# A Nanobody on the Helix and Strands of a Ribonuclease P Protein

## The starting complex

The target was the ribonuclease P protein component from a member of the Flavobacteriales, a protein that assists an RNA enzyme in maturing transfer RNA. The binder was a nanobody of 117 residues. Residues are numbered sequentially along each chain, so antibody numbering schemes do not apply.

Target sequence: MRYTLKKKESLKSKNYFDAIFAHGSSAKEFPIRAIYIEFNQENFSNTRIPSFSQVAFSVPKKRFKRAVDRNRIKRQLREAYRLNKHLLATPHAVIFVYLAKDEFPTVKVTKAMISLLVRVNEK

Starting binder sequence: DVQLVESGGGVVQPGGSLRLSCVASGYSISRFSMGWYRQAPGKEREKVAHILSDGRTYYADSAKGRFTISRDESKNTVYLQMNSLRPEDTAAYYCRARSYDDYEEYWGQGTLVTVSS

Structure prediction before any mutation:
């Protein structure tokens, strides 16, 4: 059985994006940075707390001008997350940002993703 | 690269007020989410207050009602007005910029606030 990445696990809320960007925690495992906030009442008072993690993948235009290149890297990041998302013990909102100027082999991207998910879980 | 310089720290009695300033150079603060963090001796750095480029603000529970974050784009400066200061507010205070363009983070060197009777 393959792990799947469901639509409800996609980070789309402007409020969550803005909270992460404003005061989210950061962890870096080159070539990936994670910016994240745990879904709990302390971080999101007066709101319904999601029971699933929600994630987004960003490849900055500054580093990759062509959309086809950005989409290929996003797919690589998404696949690495999808296969390893079980490492998150509690629901989080996460933005994964690609930091490198070059494309990396899937093995290295996946290794970095695993390390990040462990660090996000540890706080 | 953006550079951040904090100022306005000092020694103040409980109940007093201080205004911290964070002057940015290199880029306009409109390109960043700006925030204040603090670190007391022996403790981990913690969030205090944040302001988005559109003016929306976020406060830690410890700061609500006492601290106000603001921005002045004409001076390329972010402020933290701290009122009703308590001994537990004693810490080094750090300014942080998070870029909307490339998600990079920039930190100041900090300014020391001491609240003691």
């Amino acid at each position: 059985m393959r792990y799947t990445l469901k639509k409800k696990e996609s980070l789309k809320s402007k409020n969550y994006f803005d909270a992460i960007f404003a005061h989210g925690s950061s962890a870096k495992e080159f070539p990936i940075r994670a910016i994240y906030i745990e879904f709990n009442q302390e971080n999101f008072s007066n709101t319904r707390i999601p029971s699933f993690s929600q994630v987004a993948f960003s490849v900055p235009k500054k580093r990759f001008k062509r959309a086809v290149d950005r989409n290929r890297i996003k797919r690589q990041l998404r696949e690495a997350y999808r296969l390893n998302k079980h490492l998150l013990a509690t629901p989080h909102a996460v933005i994964f940002v690609y930091l490198a100027k070059d494309e990396f082999p899937t093995v290295k991207v996946t290794k970095a993703m695993i390390s990040l998910l462990v660090r996000v879980n540890e706080k | 690269d953006v550079q951040l310089v904090e100022s306005g720290g000092g020694v103040v009695q409980p109940g007093g007020s201080l205004r911290l300033s964070c002057v940015a150079s290199g880029y306009s603060i409109s390109r960043f989410s700006m925030g204040w963090y603090r670190q007391a001796p022996g403790k981990e750095r913690e969030k205090v207050a944040h302001i988005l480029s559109d003016g929306r603000t976020y406060y830690a529970d410890s700061a609500k009602g006492r601290f106000t974050i603001s921005r002045d784009e004409s001076k390329n400066t972010v402020y933290l007005q701290m009122n009703s200061l308590r001994p537990e507010d004693t810490a080094a205070y750090y300014c942080r910029a998070r870029s909307y363009d490339d998600y990079e983070e920039y930190w100041g060197q900090g300014t020391l606030v001491t609240v003691s009777s």

Structures and outcomes alike were computed, not measured: each effect came from comparing how a structure prediction model judged the interface before and after a change. Whether any of these designs binds in reality is unknown.

In the starting model, the nanobody sat across a target helix (K14 to A22), the turn after it (H23 and G24), and neighboring strands carrying R33, I35 and V97. From CDR1, binder S33 hydrogen-bonded to the backbone of F21 and A22. Framework K47 reached H23. In CDR2, H50, L52 and Y58 packed around D18, A19, A22 and H23, while R56 formed a salt bridge with D18 but lay near the like charge of K14. In CDR3, R96 and R98 hydrogen-bonded to target backbone around F21, Y100 packed on F21, Y103 packed on F21, I35 and V97, and E104 paired with R33.

## The helix face and the R33 contact

Trial 1 combined Y58T in CDR2 with Y100R and E104M in CDR3; relative to the parent sequence, binding was predicted to weaken. Y58 had packed on A19, A22 and H23, but T58 kept only H23. R100 still packed on F21 and added a salt bridge with D18, whereas M104 exchanged the salt bridge with R33 for packing on P60. A likely cost was the lost contact area and charge pairing, though the three effects cannot be separated. The parent was retained.

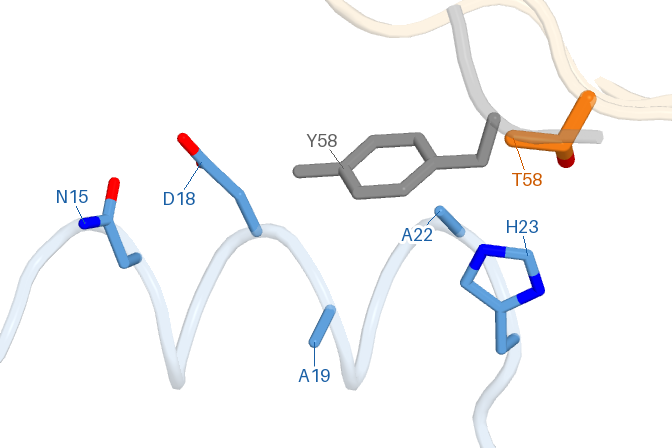
Y58T, with the old side chain in gray, the new one in orange, and target residues including A19, A22 and H23 in blue. Here and below, any dashes link polar atoms that lie close in one sampled model; the text follows the consensus of the predictions, so the two can differ.

It was the D54Y and E104D variant whose binding was assessed in trial 2, and that binding was predicted to be stronger than the parent's. D54, in CDR2, had made no steady contact; Y54 hydrogen-bonded to K14 and D18 and packed on D18. D104 kept the salt bridge with R33 through a shorter acidic side chain. Nearby, R56 gained a hydrogen bond to N15 and no longer crowded K14. Tyrosine's mix of aromatic surface and polar hydroxyl plausibly suited the helix, but the pair was never split. Both substitutions entered the parent.

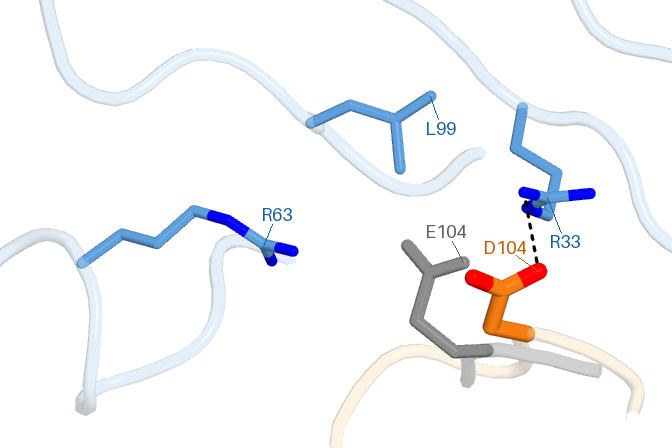
E104D beside target residues R33, R63 and L99.

## The outer part of CDR3

Scoring S99D, D101E and E105D together in trial 3 suggested better predicted binding to the target. The direct contacts were slight both before and after: S99 had made none that was steady, while D99 grazed F21; E101 stayed near K62, and D105 stayed near S26. Added negative charge at position 99 may have suited a target surface rich in lysine and arginine, but these contacts do not really explain the gain. All three substitutions were carried forward.

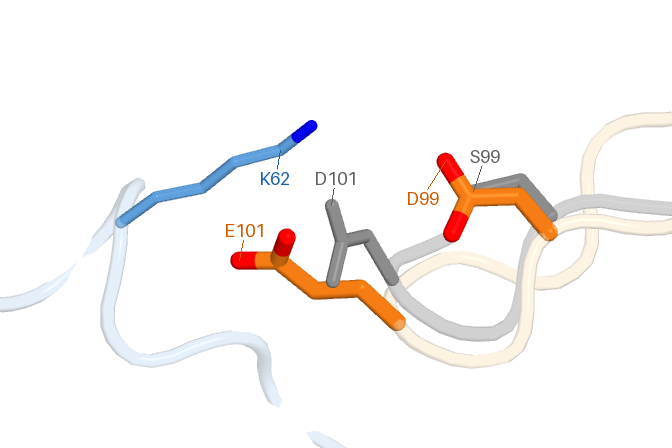
S99D and D101E, with target residue K62.

In trial 4 the substitutions were L52G in CDR2 and Y100F and E101P in CDR3; relative to the parent sequence, predicted binding deteriorated badly. L52 had packed on D18, F21 and A22, and glycine, having no side chain, left only a faint contact with D18. The whole binder shifted. F100 moved from F21 to F17, A56, S58 and I95, and P101 made a backbone hydrogen bond to S58. Losing the leucine probably loosened the hold on the helix, though any of the three could have contributed. The parent stood.

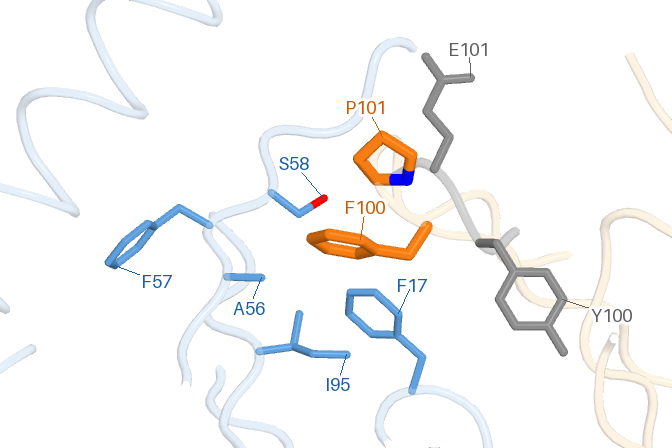
Y100F and E101P near target residues F17, A56, S58 and I95, with the old binder laid onto the new pose.

It was Y100N, alone, whose binding was assessed in trial 5, and that binding was predicted to be stronger than the parent's. Both Y100 and N100 packed on F21, so the direct contact survived the change from a large aromatic ring to a small polar side chain. Around it, S33 regained its hydrogen bond to the backbone of A22, and D102 gained a backbone hydrogen bond to R33 and a salt bridge with R63. The smaller residue may have let its neighbors settle more closely. Y100N joined the parent.

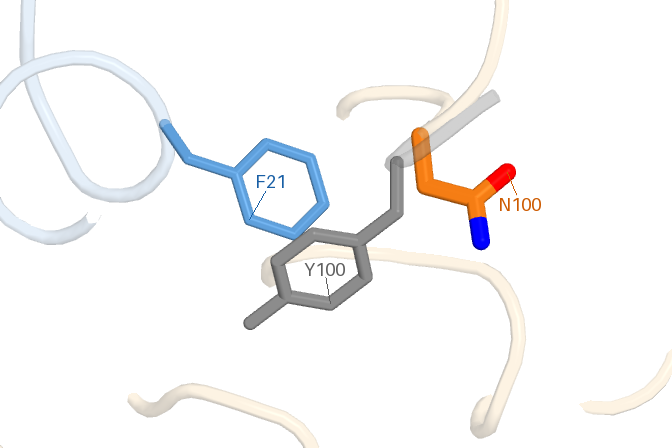
Y100N against target residue F21.

## The A22 and H23 turn, and the hydrophobic strands

Scoring Y58W, D99V and D105Q in trial 6 suggested far poorer predicted binding. Y58 had hydrogen-bonded to the backbone of A19 and packed on A19, A22 and H23; D99 and D105 had made only light contacts with F21 and S26. The variant could not be placed with confidence, so its new contacts cannot be read. Tryptophan's extra bulk may not have fitted where tyrosine did, but the other two changes also removed negative charge. The parent was kept.

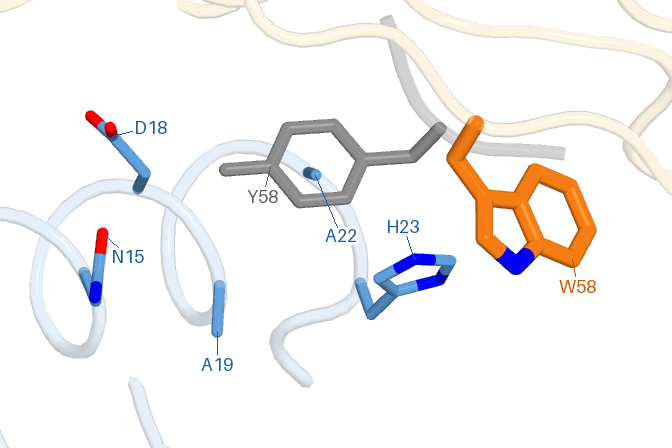
Y58W, with target residues including A19, A22 and H23.

Trial 7 paired H50E in CDR2 with Y103K in CDR3; relative to the parent sequence, binding was predicted to fall sharply. H50 had packed on A22 and H23, and Y103 on F21, I35, I95 and V97. The model gave no dependable placement for the pair. A charged lysine is a poor match for that hydrophobic patch, which offers a reason without proving that position 103 was solely to blame. Neither substitution was adopted.

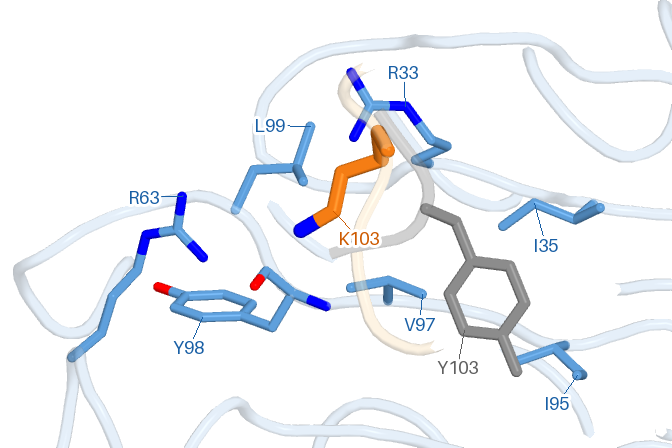
Y103K near target residues I35, I95 and V97, laid onto the pose of the earlier design.

## CDR1 and CDR2 along the helix

It was the F32L, L52F and Y54G variant whose binding was assessed in trial 8, and that binding was predicted to be much weaker than the parent's. L32, like F32, merely brushed F21. F52 still packed on D18 and A22 but lost F21, and G54 gave up both the hydrogen bond and the packing that Y54 had made with D18. Y58 also lost its packing on A19 and A22. Removing the tyrosine side chain plausibly weakened the helix contact, with the larger ring at position 52 a second suspect. The parent was unchanged.

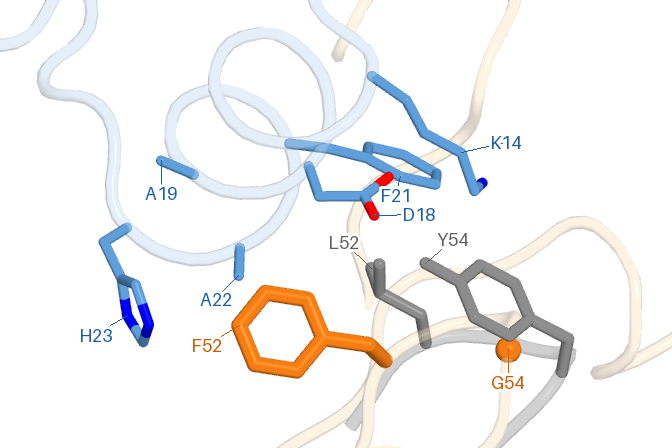
L52F and Y54G around target residues D18, F21 and A22.

Scoring S33M, D99F and N100M in trial 9 suggested far poorer predicted binding. S33 had hydrogen-bonded to the backbone of F21 and A22, while N100 packed on F21 and D99 lay at its edge. No reliable pose emerged. Methionine cannot replace serine's hydroxyl hydrogen bonds, which may account for part of the loss, but three neighboring changes were made at once. The parent stayed in place.

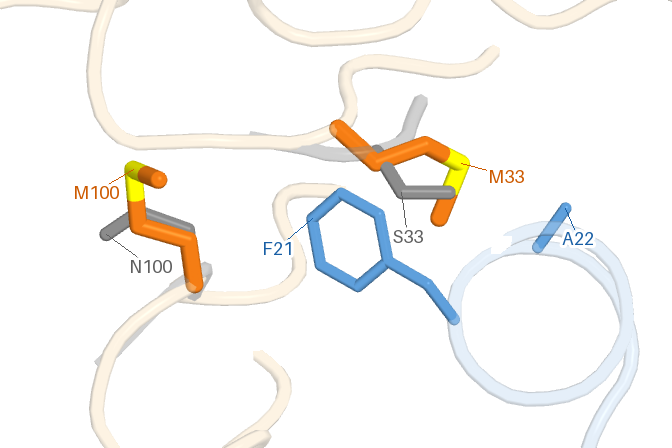
S33M and N100M at target residues F21 and A22.

In trial 10 the substitutions were R56Y and Y58P in CDR2 and Y103F in CDR3; relative to the parent sequence, predicted binding deteriorated badly. Y56 kept a hydrogen bond to N15 but lost the salt bridge with D18. P58 packed on D18 instead of A19, A22 and H23. F103 still packed on I35, I95 and V97, but no longer on F21. S33 lost its backbone hydrogen bonds as well. The missing charge pair and the displaced CDR2 contacts offer a reasonable explanation, not a separate verdict on each substitution. The parent remained.

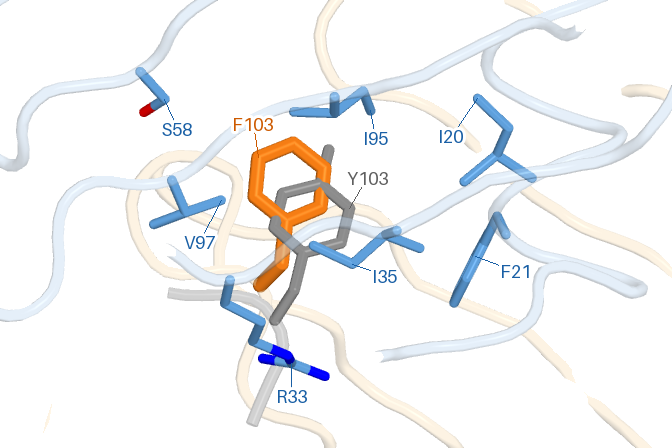
Y103F among target residues F21, I35, I95 and V97.

It was the Y54R, R96K and D105S variant whose binding was assessed in trial 11, and that binding was predicted to be much weaker than the parent's. R54 held D18 through a salt bridge in place of tyrosine's hydrogen bond and packing. K96, though still positive, lost the hydrogen bond that R96 had made to the backbone of A22, and S105 made no steady contact. S33 also let go of F21 and A22. The loss of anchoring around A22 is the likeliest reason. The parent did not change.

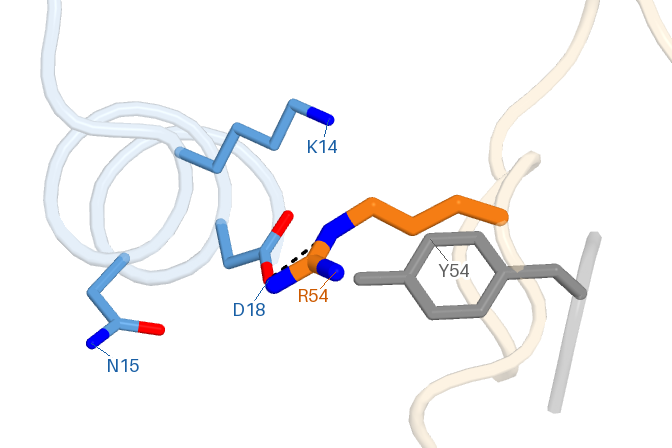
Y54R with target residues K14, N15 and D18.

## The F21 pocket and its polar rim

Scoring S33A and Y103P in trial 12 suggested far poorer predicted binding. A33 had no hydroxyl with which to keep the hydrogen bonds to the backbone of F21 and A22, and only grazed F21. P103 packed on I35 and V97 but lost F21 and I95, while D102 lost its backbone hydrogen bond to R33. Fewer polar anchors and less hydrophobic contact both fit the result. The parent was retained.

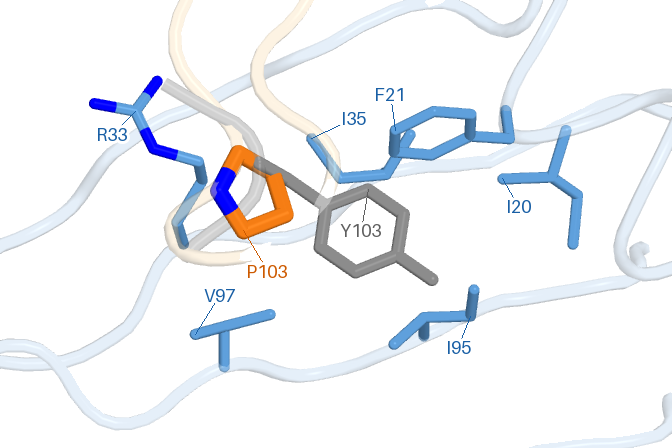
Y103P beside target residues F21, I35, I95 and V97.

Trial 13 tested R98F by itself; relative to the parent sequence, binding was predicted to fall sharply. R98 had hydrogen-bonded to the backbone of I20 and G24 and packed on F21. F98 packed on F21 and I35, but the binder shifted and S33 lost its hydrogen bonds to the backbone of F21 and A22. Phenylalanine offered hydrophobic contact yet could not supply arginine's side-chain hydrogen bonds, the probable reason for the loss. R98 stayed.

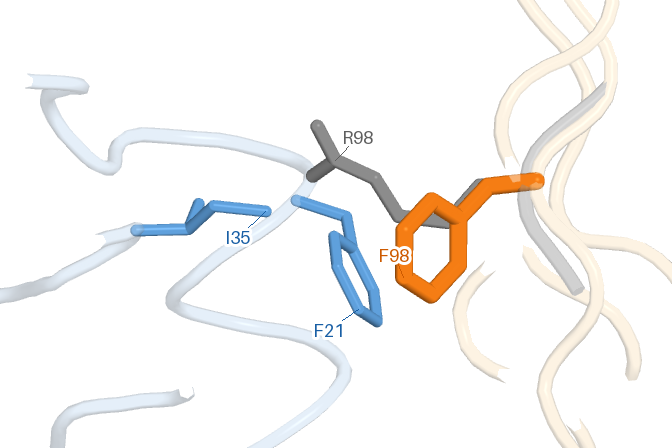
R98F at target residues F21 and I35, with the old binder laid onto the new pose.

It was the D99R and D102P variant whose binding was assessed in trial 14, and that binding was predicted to be much weaker than the parent's. D102 had formed salt bridges with K62 and R63 and a backbone hydrogen bond to R33; D99 had touched F21 lightly. The model did not settle on a trustworthy arrangement. The likely problem was charge: one substitution removed an acid beside basic residues, and the other put a positive group in place of a negative one. The parent carried on.

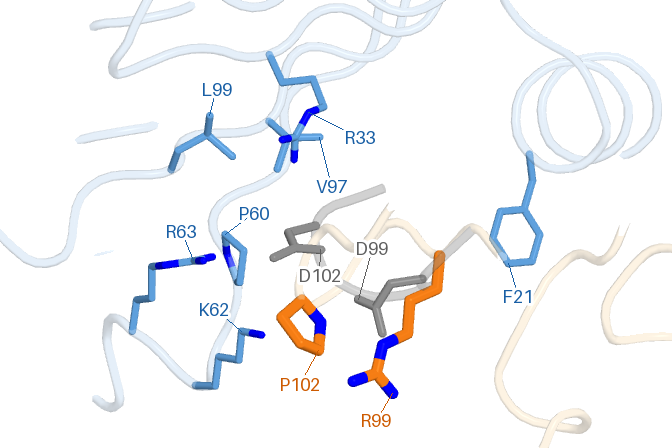
D99R and D102P near target residues R33, K62 and R63, laid onto the pose of the earlier design.

Scoring R96E and Y103N in trial 15 suggested far poorer predicted binding. R96 had hydrogen-bonded to the backbone of A22, and Y103 had packed on F21, I35, I95 and V97. The resulting pose was too uncertain to interpret. Asparagine is smaller and more polar than tyrosine, a doubtful partner for those hydrophobic residues, while E96 reversed a charge. The two effects remain entangled, and the parent was kept.

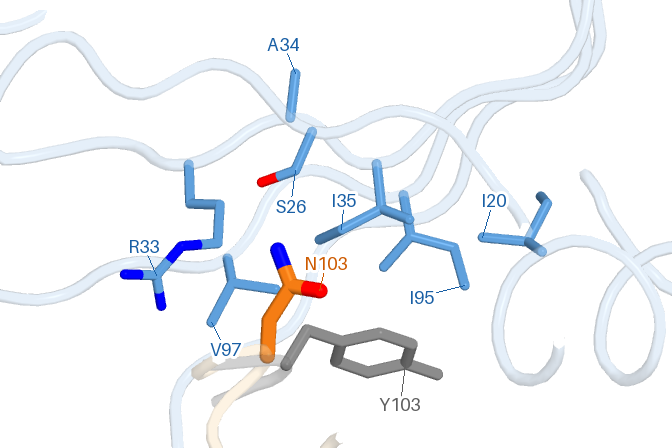
Y103N near target residues I35, I95 and V97, laid onto the pose of the earlier design.

## Where CDR2 and CDR3 meet the helix

In trial 16 the substitutions were L52R in CDR2 and Y103M in CDR3; relative to the parent sequence, predicted binding deteriorated badly. L52 had packed on D18, F21 and A22, and Y103 on the hydrophobic strands. No firm placement was obtained. Arginine's charge may have been costly where leucine had packed on F21 and A22; methionine, itself hydrophobic, lacks tyrosine's aromatic ring. The parent was not altered.

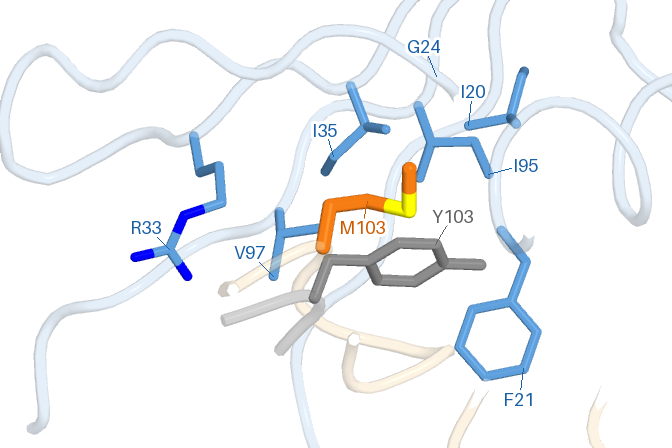
Y103M with target residues including F21, I35, I95 and V97, laid onto the pose of the earlier design.

It was the S33D and R98N variant whose binding was assessed in trial 17, and that binding was predicted to be much weaker than the parent's. Both original side chains had hydrogen-bonded to target backbone, S33 to F21 and A22, R98 to I20 and G24. The variant's pose was not dependable. Aspartate brought a charge that serine lacked, and asparagine is much shorter than arginine, so both anchors may have suffered. The parent held.

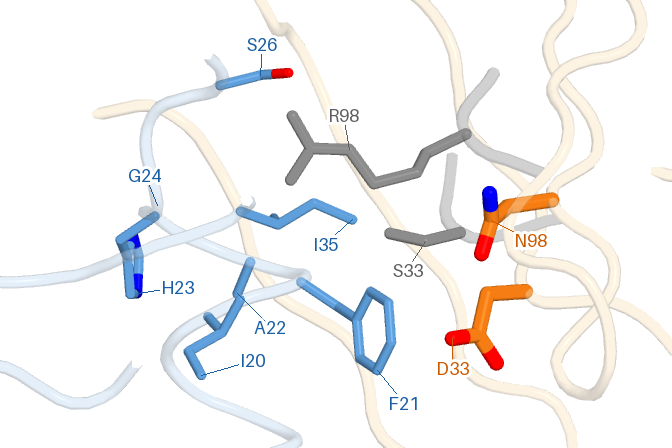
S33D and R98N around target residues I20, F21, A22 and G24.

Scoring E101V alone in trial 18 suggested essentially unchanged predicted binding. E101 had formed a salt bridge with K62; V101 packed on P60 and K62 instead, and D102 newly packed on L99. Hydrophobic contact seems to have made up for the lost charge pair. With no predicted advantage, the valine was not carried forward.

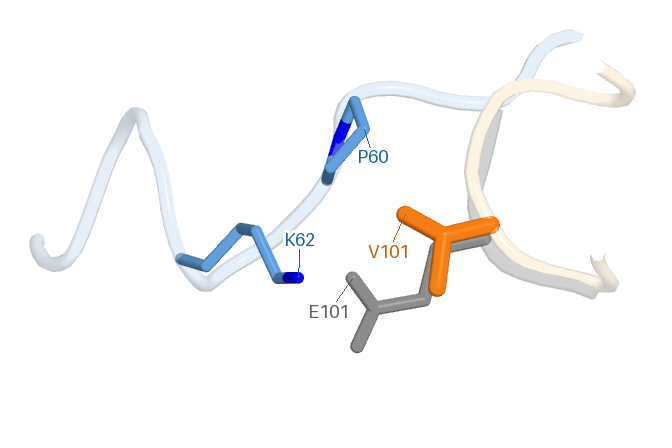
E101V beside target residues P60 and K62.

Trial 19 combined three CDR2 substitutions, L52D, Y54F and R56W; relative to the parent sequence, binding was predicted to fall sharply. L52 had packed on D18, F21 and A22, Y54 had hydrogen-bonded to D18, and R56 had paired with D18 and hydrogen-bonded to N15. The new arrangement could not be modelled with confidence. An acid at position 52 would sit near D18, a like charge, while the tryptophan could not replace arginine's salt bridge. Either might explain the loss. The parent was unchanged.

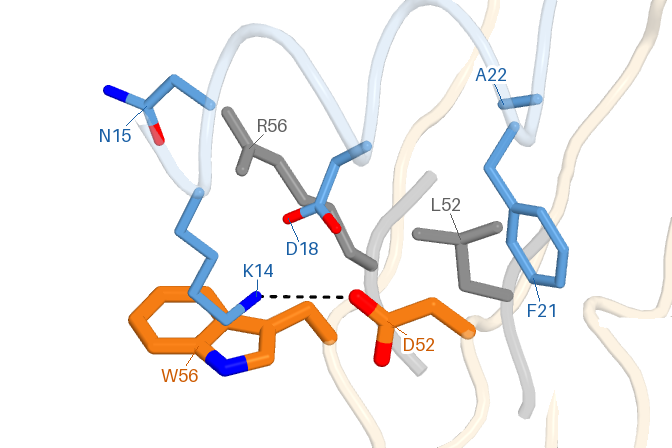
L52D and R56W near target residues N15, D18, F21 and A22.

The overall best was therefore the parent established in trial 5, which combined D54Y, S99D, Y100N, D101E, E104D and E105D. Its predicted binding was far stronger than that of the starting design, and its modelled interface was confident.

Final binder sequence: DVQLVESGGGVVQPGGSLRLSCVASGYSISRFSMGWYRQAPGKEREKVAHILSYGRTYYADSAKGRFTISRDESKNTVYLQMNSLRPEDTAAYYCRARDNEDYDDYWGQGTLVTVSS

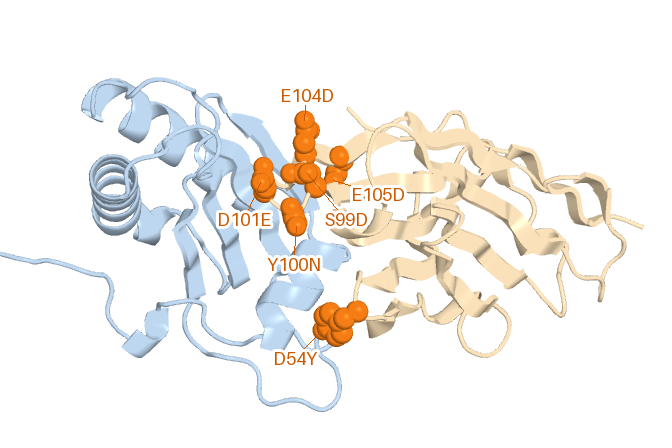
The whole final complex, with the target in pale blue, the binder in pale orange, and the side chains that differ from the start as orange spheres.

## What this target wants from a binder

The predictions favor a binder that grips the helix and the turn after it with polar anchors while filling the hydrophobic ground between them. R98 has the clearest support: changing it alone to phenylalanine was costly, so a long side chain able to hydrogen-bond to the backbone of I20 and G24 is preferred. S33 and R96 appear to do similar work at F21 and A22. Every replacement tried at either position fell in a losing combination, though none was tested alone.

On the helix, the predictions favor a medium-sized hydrophobic residue at 52, tyrosine at 54 and 58, and arginine at 56 to pair with D18. Glycine, phenylalanine and charged residues at 52 all accompanied losses, as did both smaller and bulkier replacements at 58. Y103 is best kept as the aromatic contact to F21, I35, I95 and V97. Even phenylalanine there came with a loss, but always alongside other changes, so the importance of the hydroxyl is unresolved.

Near R33, K62 and R63, acidic residues at 102 and 104 look well suited. Position 101 is more tolerant, since glutamate and valine were predicted to perform alike. At position 100, small, polar asparagine was favored over tyrosine in a direct comparison. The benefits of aspartate at 99 and 105 are less certain, because they arrived together and made little contact. K47 and its link to H23 were never varied, so the predictions offer no test of them.

What the predictions advise against is trading a backbone-anchoring side chain for hydrophobic surface alone, placing charge against the hydrophobic strands, or removing acids that face the target's basic residues without supplying a compensating contact.